# A nanobody against a DUF2249 domain-containing protein

The nanobody was modelled over a mixed surface of its target, a DUF2249 domain-containing protein from Betaproteobacteria. There, a helix bearing methionine and aromatic side chains lay beside a strand whose backbone was available for hydrogen bonding. All structures and binding outcomes described here were predicted by computation, and none was measured.

Target sequence: MNATTIDRIVVPTVPREQRHATIFARFDALAVGGAFEILNDHDPMPLYFQFDQLRAGQFTWDYLQRGPEEFLVRIGRTRAGAAAGAVENCGDDSTSGCACSGT

Starting nanobody: QVQLQESGGGLVQAGGSLRLSCTVSGRTFSDGYLGWFRQAAGKGREFVAAMRWSGDSTYHTDSVKGRFTISKDSAKNTMYLQMNSLKPEDTAVYYCAHLEITRGSVTGRATTNWGQGTQVTVSS

The predicted pose of the binder on its target:
Amino acid sequence: MNATTIDRIVVPTVPREQRHATIFARFDALAVGGAFEILNDHDPMPLYFQFDQLRAGQFTWDYLQRGPEEFLVRIGRTRAGAAAGAVENCGDDSTSGCACSGT
Amino acid sequence: QVQLQESGGGLVQAGGSLRLSCTVSGRTFSDGYLGWFRQAAGKGREFVAAMRWSGDSTYHTDSVKGRFTISKDSAKNTMYLQMNSLKPEDTAVYYCAHLEITRGSVTGRATTNWGQGTQVTVSS
């Protein structure tokens, strides 16, 4: 049993202005294949769209419970981000044309 | 895949009104969300409003509450954003988005389709 393998953020306990930074930092710290959960008192659907804009192709979003009082979402990482190199470079050259452009 | 087409954007003076439309083609929705997002020049895409397709639940960001109203016409597969009392800060490209929730063996998986966007410009 893996009862302790998935971290959960109880979003209402996080100060409102820190919520985005906390959630994205947790995601960026995941290994590929890893996941964490968020528990919220309303549908965090706007956050899904921010993931789709900022981490497109790198994540999954699964509703484990869809209200009415509690929304439980598992957010999984399917591909490495900035730390691994999918983005490094490009980042190896900040033109962002780095590895992609061959500079 | 679902295709989304926005229309209704344009130039309007501050205090004016516009109605945006998002027509959905492809498969019929049974459970999910349609929403409006906007992106001002040089900024990230910002949530504006959304509604659940199979019910009456609607959501609006605070800066548009009381001025913008989201609605749907299920017979036409169309979602609307009625924008009243427009301000120059509302100037942006407005995108329709569809969040589809696919029931799996254990969970509902979310995926997204985006429209092309329609420009709204509010002059002072």

Residues were numbered sequentially along each chain, without an antibody scheme. The target's helix presented Met45, Pro46, Tyr48, Phe49, Asp52 and Gln53, and its strand contributed Thr60 to Arg66. The binder's third complementarity-determining region (CDR3) spanned both, supported by CDR1, CDR2 and the framework. Each variant was compared with its parent, the best design at that point.

## Valine 106 to lysine

Once valine 106 was mutated to lysine, the binder was predicted to grip the target more tightly. This CDR3 valine had made no stable contact, and lysine only grazed the target's Tyr63 and Leu64, so the contacts did not explain the gain. Lys106 was carried forward.

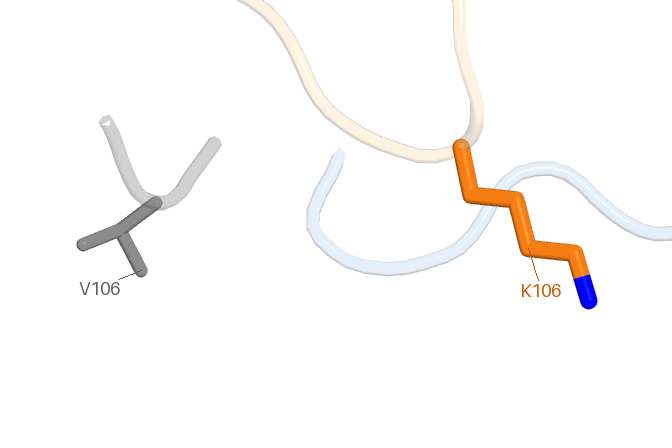
Valine 106 (gray) to lysine (orange), with the parent laid onto the new pose and no target residue (blue in other close-ups) near enough to draw. In every panel, a dashed line is a polar contact in that particular model; a bond that most other predictions lack is treated as absent in the text.

## Arginine 109 to lysine

Mutating arginine 109 to lysine led to a large loss of predicted affinity. The CDR3 arginine had rested against the target's Thr60 and formed a salt bridge with Asp62. Lysine merely brushed Trp61 and Asp62, and the binder's Thr112 lost its backbone hydrogen bond to target Tyr48. Charge alone apparently could not replace arginine's broad guanidinium group, and the parent was kept.

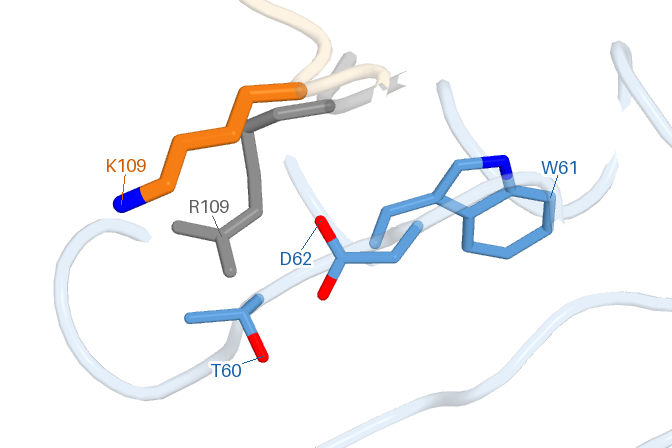
Arginine 109 to lysine, with target Thr60, Trp61 and Asp62.

## Serine 105 to threonine

For serine 105 to threonine, the prediction was no difference. Serine had lacked a steady partner, whereas threonine made a backbone hydrogen bond with the target's Arg66. The added CDR3 contact brought no evident benefit, and serine stayed.

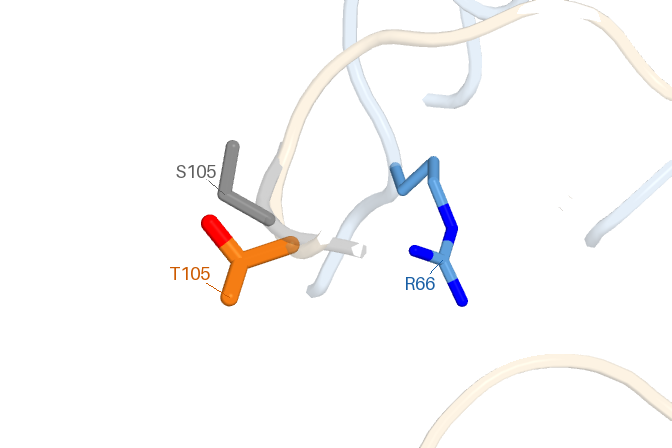
Serine 105 to threonine, with target Arg66.

## Leucine 99 to phenylalanine

The leucine 99 to phenylalanine variant was predicted to bind far worse. Leucine, in CDR3, had nestled against Met45, Tyr48 and Phe49 of the target's helix. The variant could not be placed reliably and was discarded. The rigid ring may have fitted poorly in this particular parent.

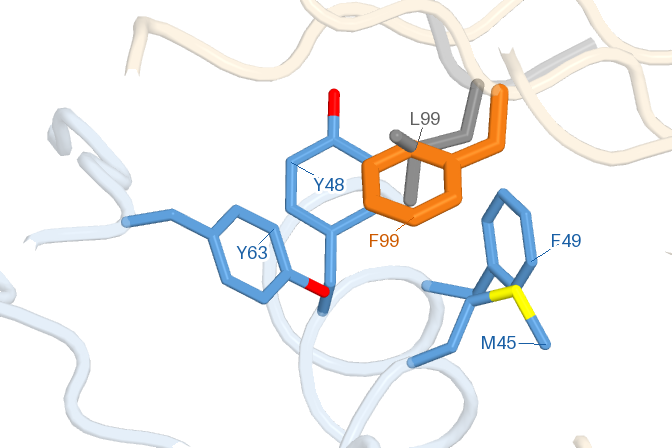
Leucine 99 to phenylalanine, with target Met45, Tyr48, Phe49 and Tyr63.

## Serine 54 to asparagine

The complex with the serine 54 to asparagine variant was modelled as about as tight as the parent's. Neither residue engaged the target steadily from this CDR2 position, consistent with a neutral exchange of small polar groups. Serine was retained.

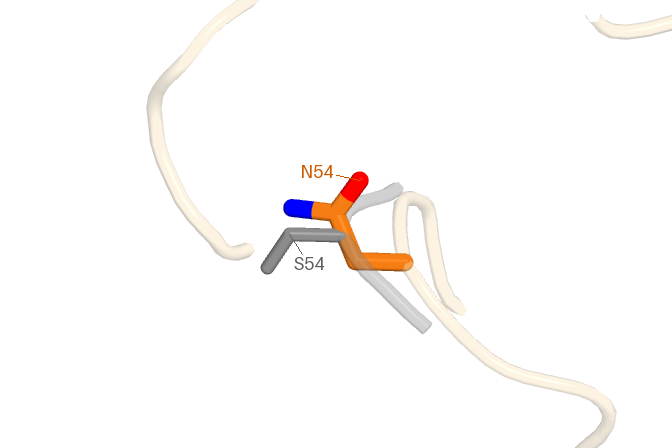
Serine 54 to asparagine, with no target residue near enough to draw.

## Threonine 111 to leucine

With threonine 111 changed to leucine, the binder was expected to hold the target more loosely. The CDR3 threonine had formed a backbone hydrogen bond with the target's Tyr48, which leucine only skimmed. Losing that bond may have accounted for the decline, and the mutation was dropped.

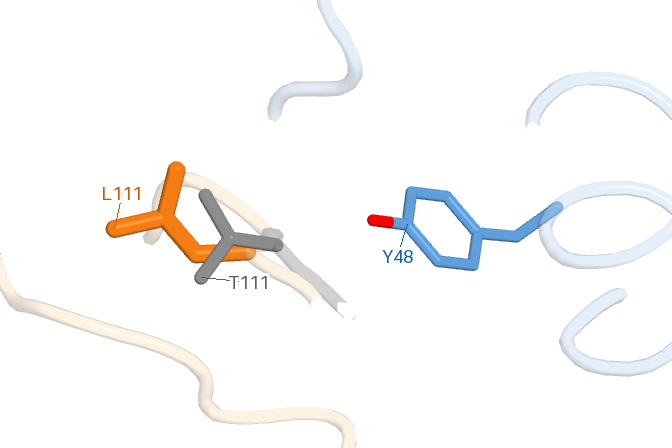
Threonine 111 to leucine, with target Tyr48.

## Alanine 110 to histidine

Mutating alanine 110 to histidine produced a steep fall in predicted affinity. Alanine had sat against the target's Tyr48 and Trp61, pairing the CDR3 backbone with that of Trp61. The variant yielded no dependable binding geometry and was rejected. A polar ring was plausibly ill suited to the space between these aromatic residues.

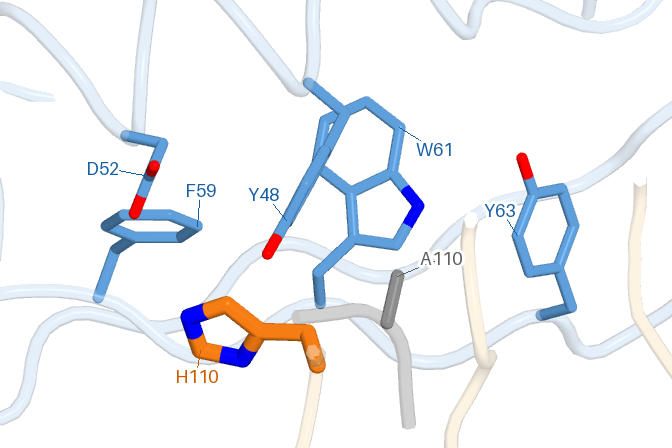
Alanine 110 to histidine, with target Tyr48, Asp52, Phe59, Trp61 and Tyr63.

## Arginine 109 to threonine

For arginine 109 to threonine, the prediction was weaker binding. Threonine offered the target's Asp62 a hydrogen bond in place of the salt bridge and no longer reached Thr60. The binder's Thr112 also lost its backbone hydrogen bond to target Tyr48 and its packing against Tyr48 and Asp52. Arginine thus seemed to help position the neighbouring loop, and it was kept.

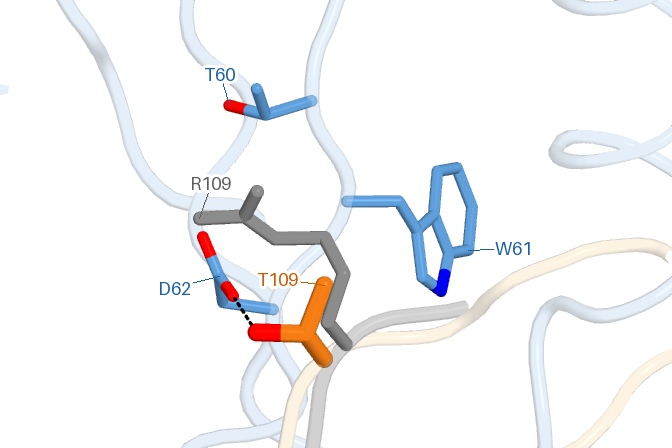
Arginine 109 to threonine, with target Thr60, Trp61 and Asp62.

## Leucine 99 to glutamate and lysine 106 to arginine

The variant combining leucine 99 to glutamate with lysine 106 to arginine was predicted to bind much worse. Its placement was uncertain, and neither mutation was adopted. Lys106 had been peripheral, whereas Leu99 had covered the target's Met45, Tyr48 and Phe49. Burying a charge there was the likelier cause, although the mutations were not separated.

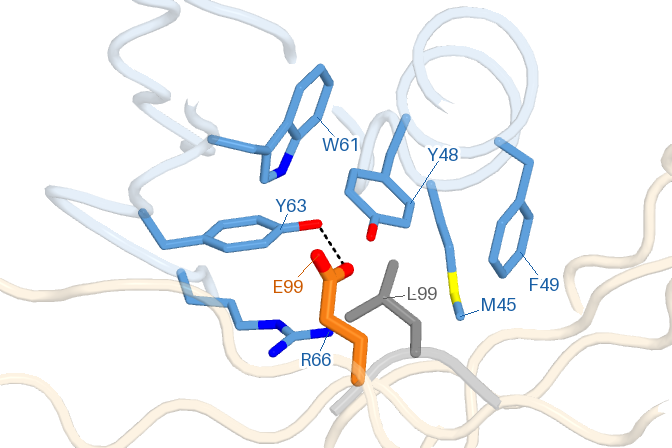
Leucine 99 to glutamate, with target residues including Met45, Tyr48 and Phe49.

## Alanine 110 to leucine

The complex with the alanine 110 to leucine variant was modelled as far tighter than the parent's. Leucine preserved alanine's contacts with the target's Tyr48 and Trp61, including the backbone pairing, and also reached Met45. It probably filled hydrophobic space that a methyl group had left empty.

The binder shifted as well. Its Tyr33 gained hydrogen bonds to target Tyr63 and Arg66, while its Ala50 left target Met45 and its Thr112 lost some contact with target Tyr48. This variant became the parent.

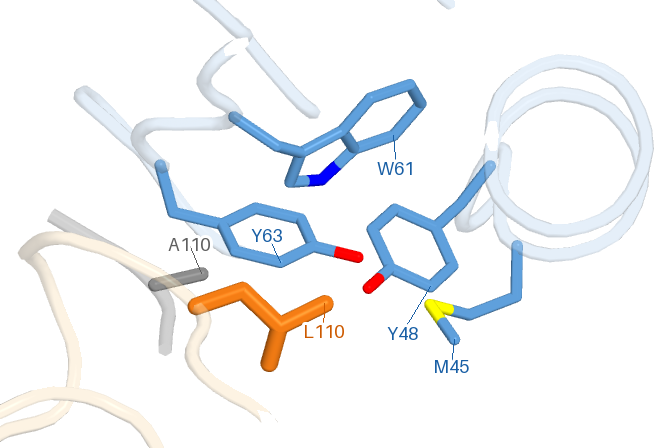
Alanine 110 to leucine, with target Met45, Tyr48, Trp61 and Tyr63.

## Leucine 110 to serine

Once leucine 110 was mutated to serine, the predicted grip became far looser. No trustworthy pose emerged, but a small hydroxyl-bearing side chain presumably could not replace leucine's packing against the target's Met45, Tyr48 and Trp61. Leucine remained.

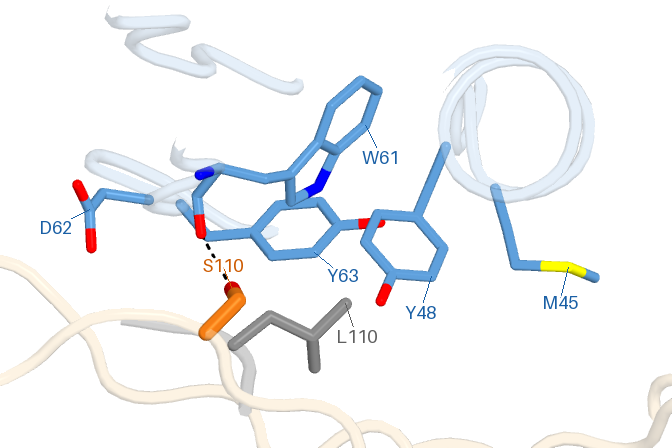
Leucine 110 to serine, with target Met45, Tyr48, Trp61, Asp62 and Tyr63.

## Threonine 107 to leucine

Changing threonine 107 to leucine brought a large loss of predicted affinity. The CDR3 threonine had lain against the target's Tyr63 and Leu64, whereas leucine met Asp62 and Leu64 in a shifted pose. The larger side chain may have disturbed the loop's seating along the strand, and it was not retained.

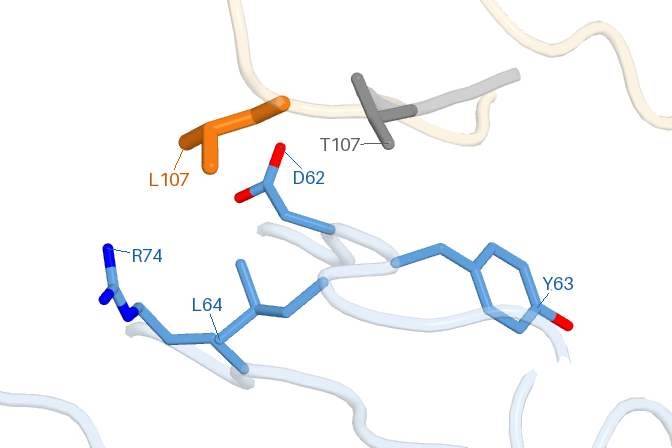
Threonine 107 to leucine, with the parent laid onto the new pose beside target Asp62, Tyr63, Leu64 and Arg74.

## Glycine 32 to glutamate and isoleucine 101 to proline

For glycine 32 to glutamate together with isoleucine 101 to proline, the computed outcome was worse. Glutamate lost glycine's faint contact with the target's Arg66. Proline only grazed target Tyr63 and Arg66, where isoleucine had packed, and the binder's Thr107 came away from target Leu64. Either mutation could have restricted its loop's backbone, and both were set aside.

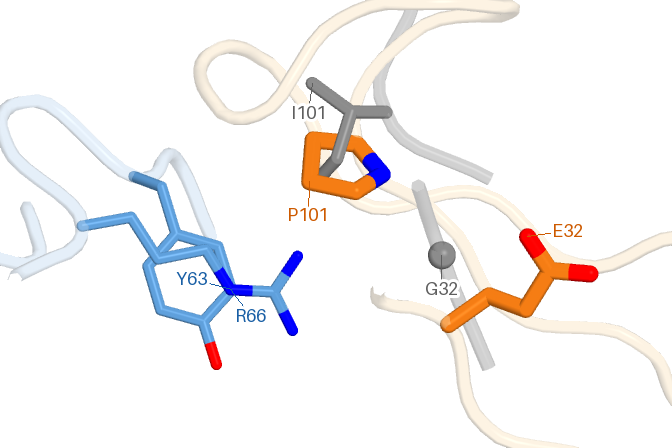
Isoleucine 101 to proline and glycine 32 to glutamate, with target Tyr63 and Arg66.

## Tyrosine 33 to phenylalanine and leucine 110 to valine

The variant pairing tyrosine 33 to phenylalanine with leucine 110 to valine was predicted to bind far worse. Without its hydroxyl, the CDR1 ring still touched the target's Asp43 and Met45 but lost hydrogen bonds to Asp43, Tyr63 and Arg66. Valine kept the backbone pairing and touched target Tyr63, yet fell short of Met45. Either loss could have mattered, and the parent stood.

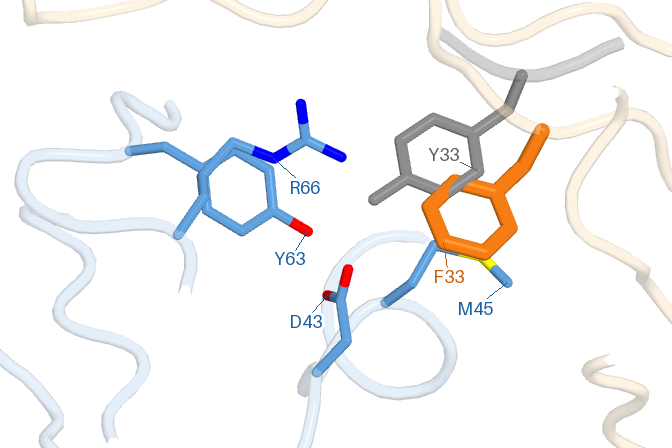
Tyrosine 33 to phenylalanine, with target Asp43, Met45, Tyr63 and Arg66.

## Glycine 32 to tryptophan

The complex with the glycine 32 to tryptophan variant was modelled as less tight than the parent's. Glycine had lightly touched the target's Arg66, but tryptophan found no lasting partner. The binder moved, and its Tyr33 lost the hydrogen bond to target Tyr63, suggesting that the added bulk unsettled CDR1. Glycine was kept.

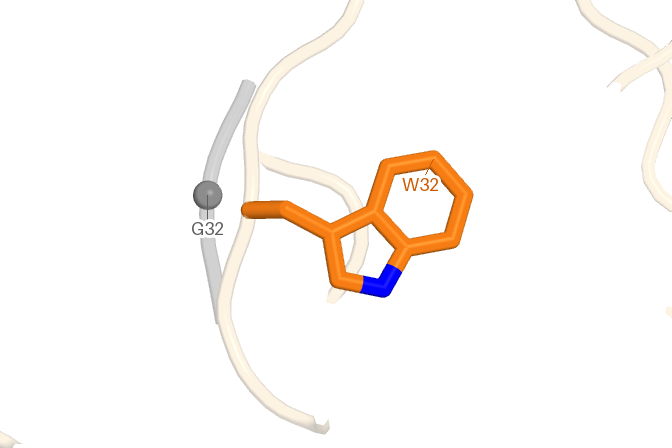
Glycine 32 to tryptophan, with the parent laid onto the new pose and no target residue near enough to draw.

## Leucine 34 to methionine and leucine 99 to tyrosine

Once leucine 34 was mutated to methionine and leucine 99 to tyrosine, the binder was predicted to grip more tightly. Position 34 made no steady target contact before or after. Leu99 had packed only against the target's Tyr48 in this parent, whereas tyrosine covered Met45, Tyr48 and Phe49. In the altered pose, the binder's framework Phe37 met target Asp52 and Gln53, and its Phe47 gained a backbone hydrogen bond with Gln53. Its Tyr33 gave up hydrogen bonds to target Tyr63 and Arg66.

Broader coverage of the helix was a plausible explanation. However, the contrast with phenylalanine at position 99 could have arisen from the hydroxyl, from Met34 or from the presence of Leu110. Both mutations were carried forward.

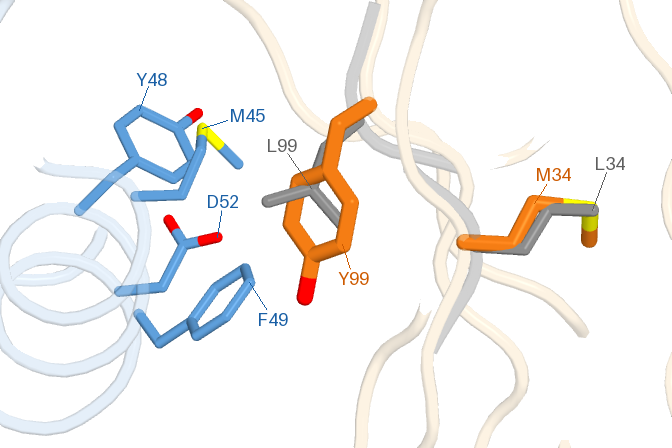
Leucine 99 to tyrosine and leucine 34 to methionine, with the parent laid onto the new pose beside target Met45, Tyr48, Phe49 and Asp52.

## Leucine 110 to phenylalanine and threonine 111 to leucine

Combining leucine 110 to phenylalanine with threonine 111 to leucine sharply lowered predicted affinity. Leu110 had fitted among the target's Met45, Tyr48, Trp61 and Tyr63, while Thr111 had just reached Tyr48. The variant could not be positioned with confidence and was discarded. The ring may have overfilled the site, although Leu111 alone had already been unfavourable.

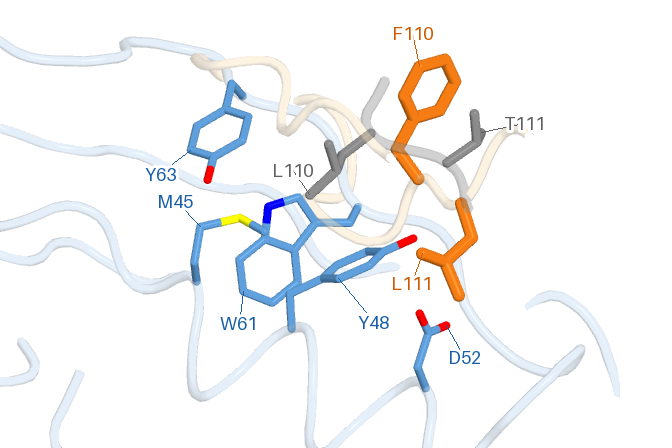
Leucine 110 to phenylalanine and threonine 111 to leucine, laid onto the parent's pose beside target Met45, Tyr48, Asp52, Trp61 and Tyr63.

## Arginine 109 to lysine in a later parent

For arginine 109 to lysine in this parent, the prediction was poorer binding. Lysine maintained the packing against the target's Thr60 and Asp62 but lacked the salt bridge, which again pointed to the importance of arginine's geometry. Arginine stayed.

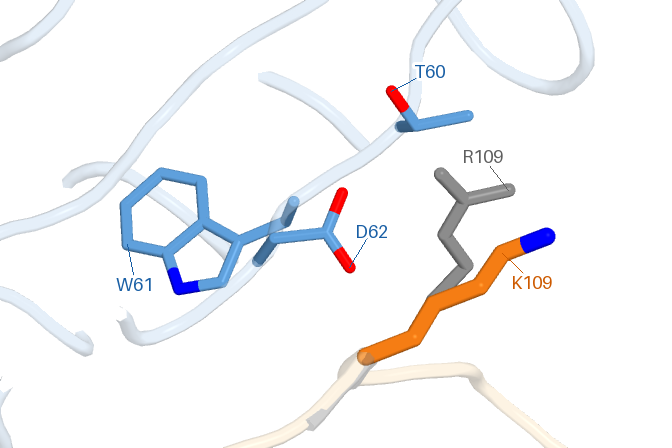
Arginine 109 to lysine, beside target Thr60, Trp61 and Asp62.

## Tyrosine 59 to methionine

The tyrosine 59 to methionine variant was predicted to bind about as well as the parent. Although the pose moved, both CDR2 side chains lay against the target's Pro46 and Phe49, suggesting that nonpolar contact sufficed here. Tyrosine was retained.

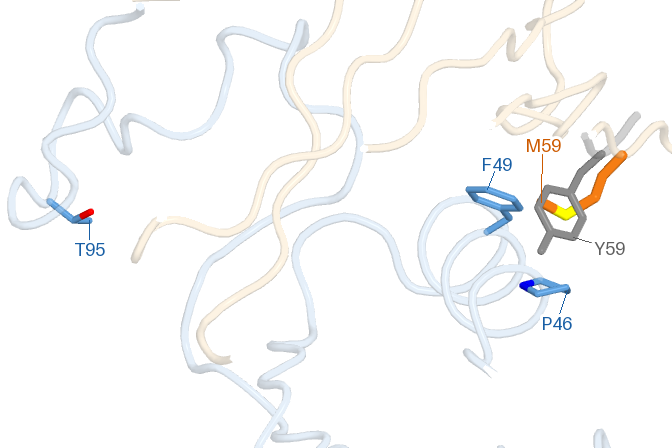
Tyrosine 59 to methionine, with target Pro46, Phe49 and Thr95.

## The resulting design and the target's preferences

The best design carried valine 106 to lysine, alanine 110 to leucine, leucine 34 to methionine and leucine 99 to tyrosine. It was predicted to bind far better than the starting nanobody, through a confidently modelled interface.

Final nanobody: QVQLQESGGGLVQAGGSLRLSCTVSGRTFSDGYMGWFRQAAGKGREFVAAMRWSGDSTYHTDSVKGRFTISKDSAKNTMYLQMNSLKPEDTAVYYCAHYEITRGSKTGRLTTNWGQGTQVTVSS

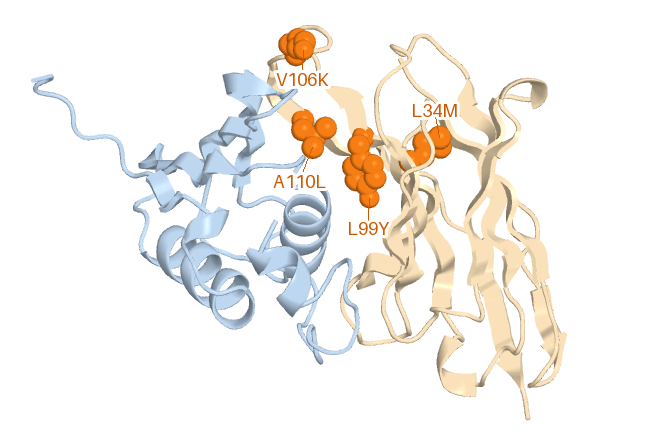
The final complex, with the target pale blue, the binder pale orange and side chains that differ from the start as orange spheres.

The predictions favoured a CDR3 that joined the target's strand to its helix. The binder's Gly108 and Leu110 paired with the backbones of target Tyr63 and Trp61, and a medium-sized aliphatic side chain at position 110 gave the clearest gain. Arginine at 109 supplied the salt bridge to target Asp62, while compact Thr107 and hydrophobic Ile101 lay along the strand. Position 99 favoured an uncharged side chain able to cover the helix, with tyrosine best when accompanied by Met34 and Leu110. Around this core, the binder's Asp31 paired with target Arg66, its Thr112 hydrogen-bonded to target Tyr48 and Asp52, and its aromatic Tyr33, Phe37, Phe47 and Tyr59 lined the helix.

The predictions argued against polar residues at binder position 110, lysine or threonine at 109, leucine at 107 or 111, bulk at 32, and phenylalanine at 99 in the one parent that received it. Paired mutations cast less certain doubt on a charge at 99, proline at 101, valine or phenylalanine at 110, and removal of the Tyr33 hydroxyl. Positions 54, 59 and 105 tolerated the mutations tried but offered no predicted gain.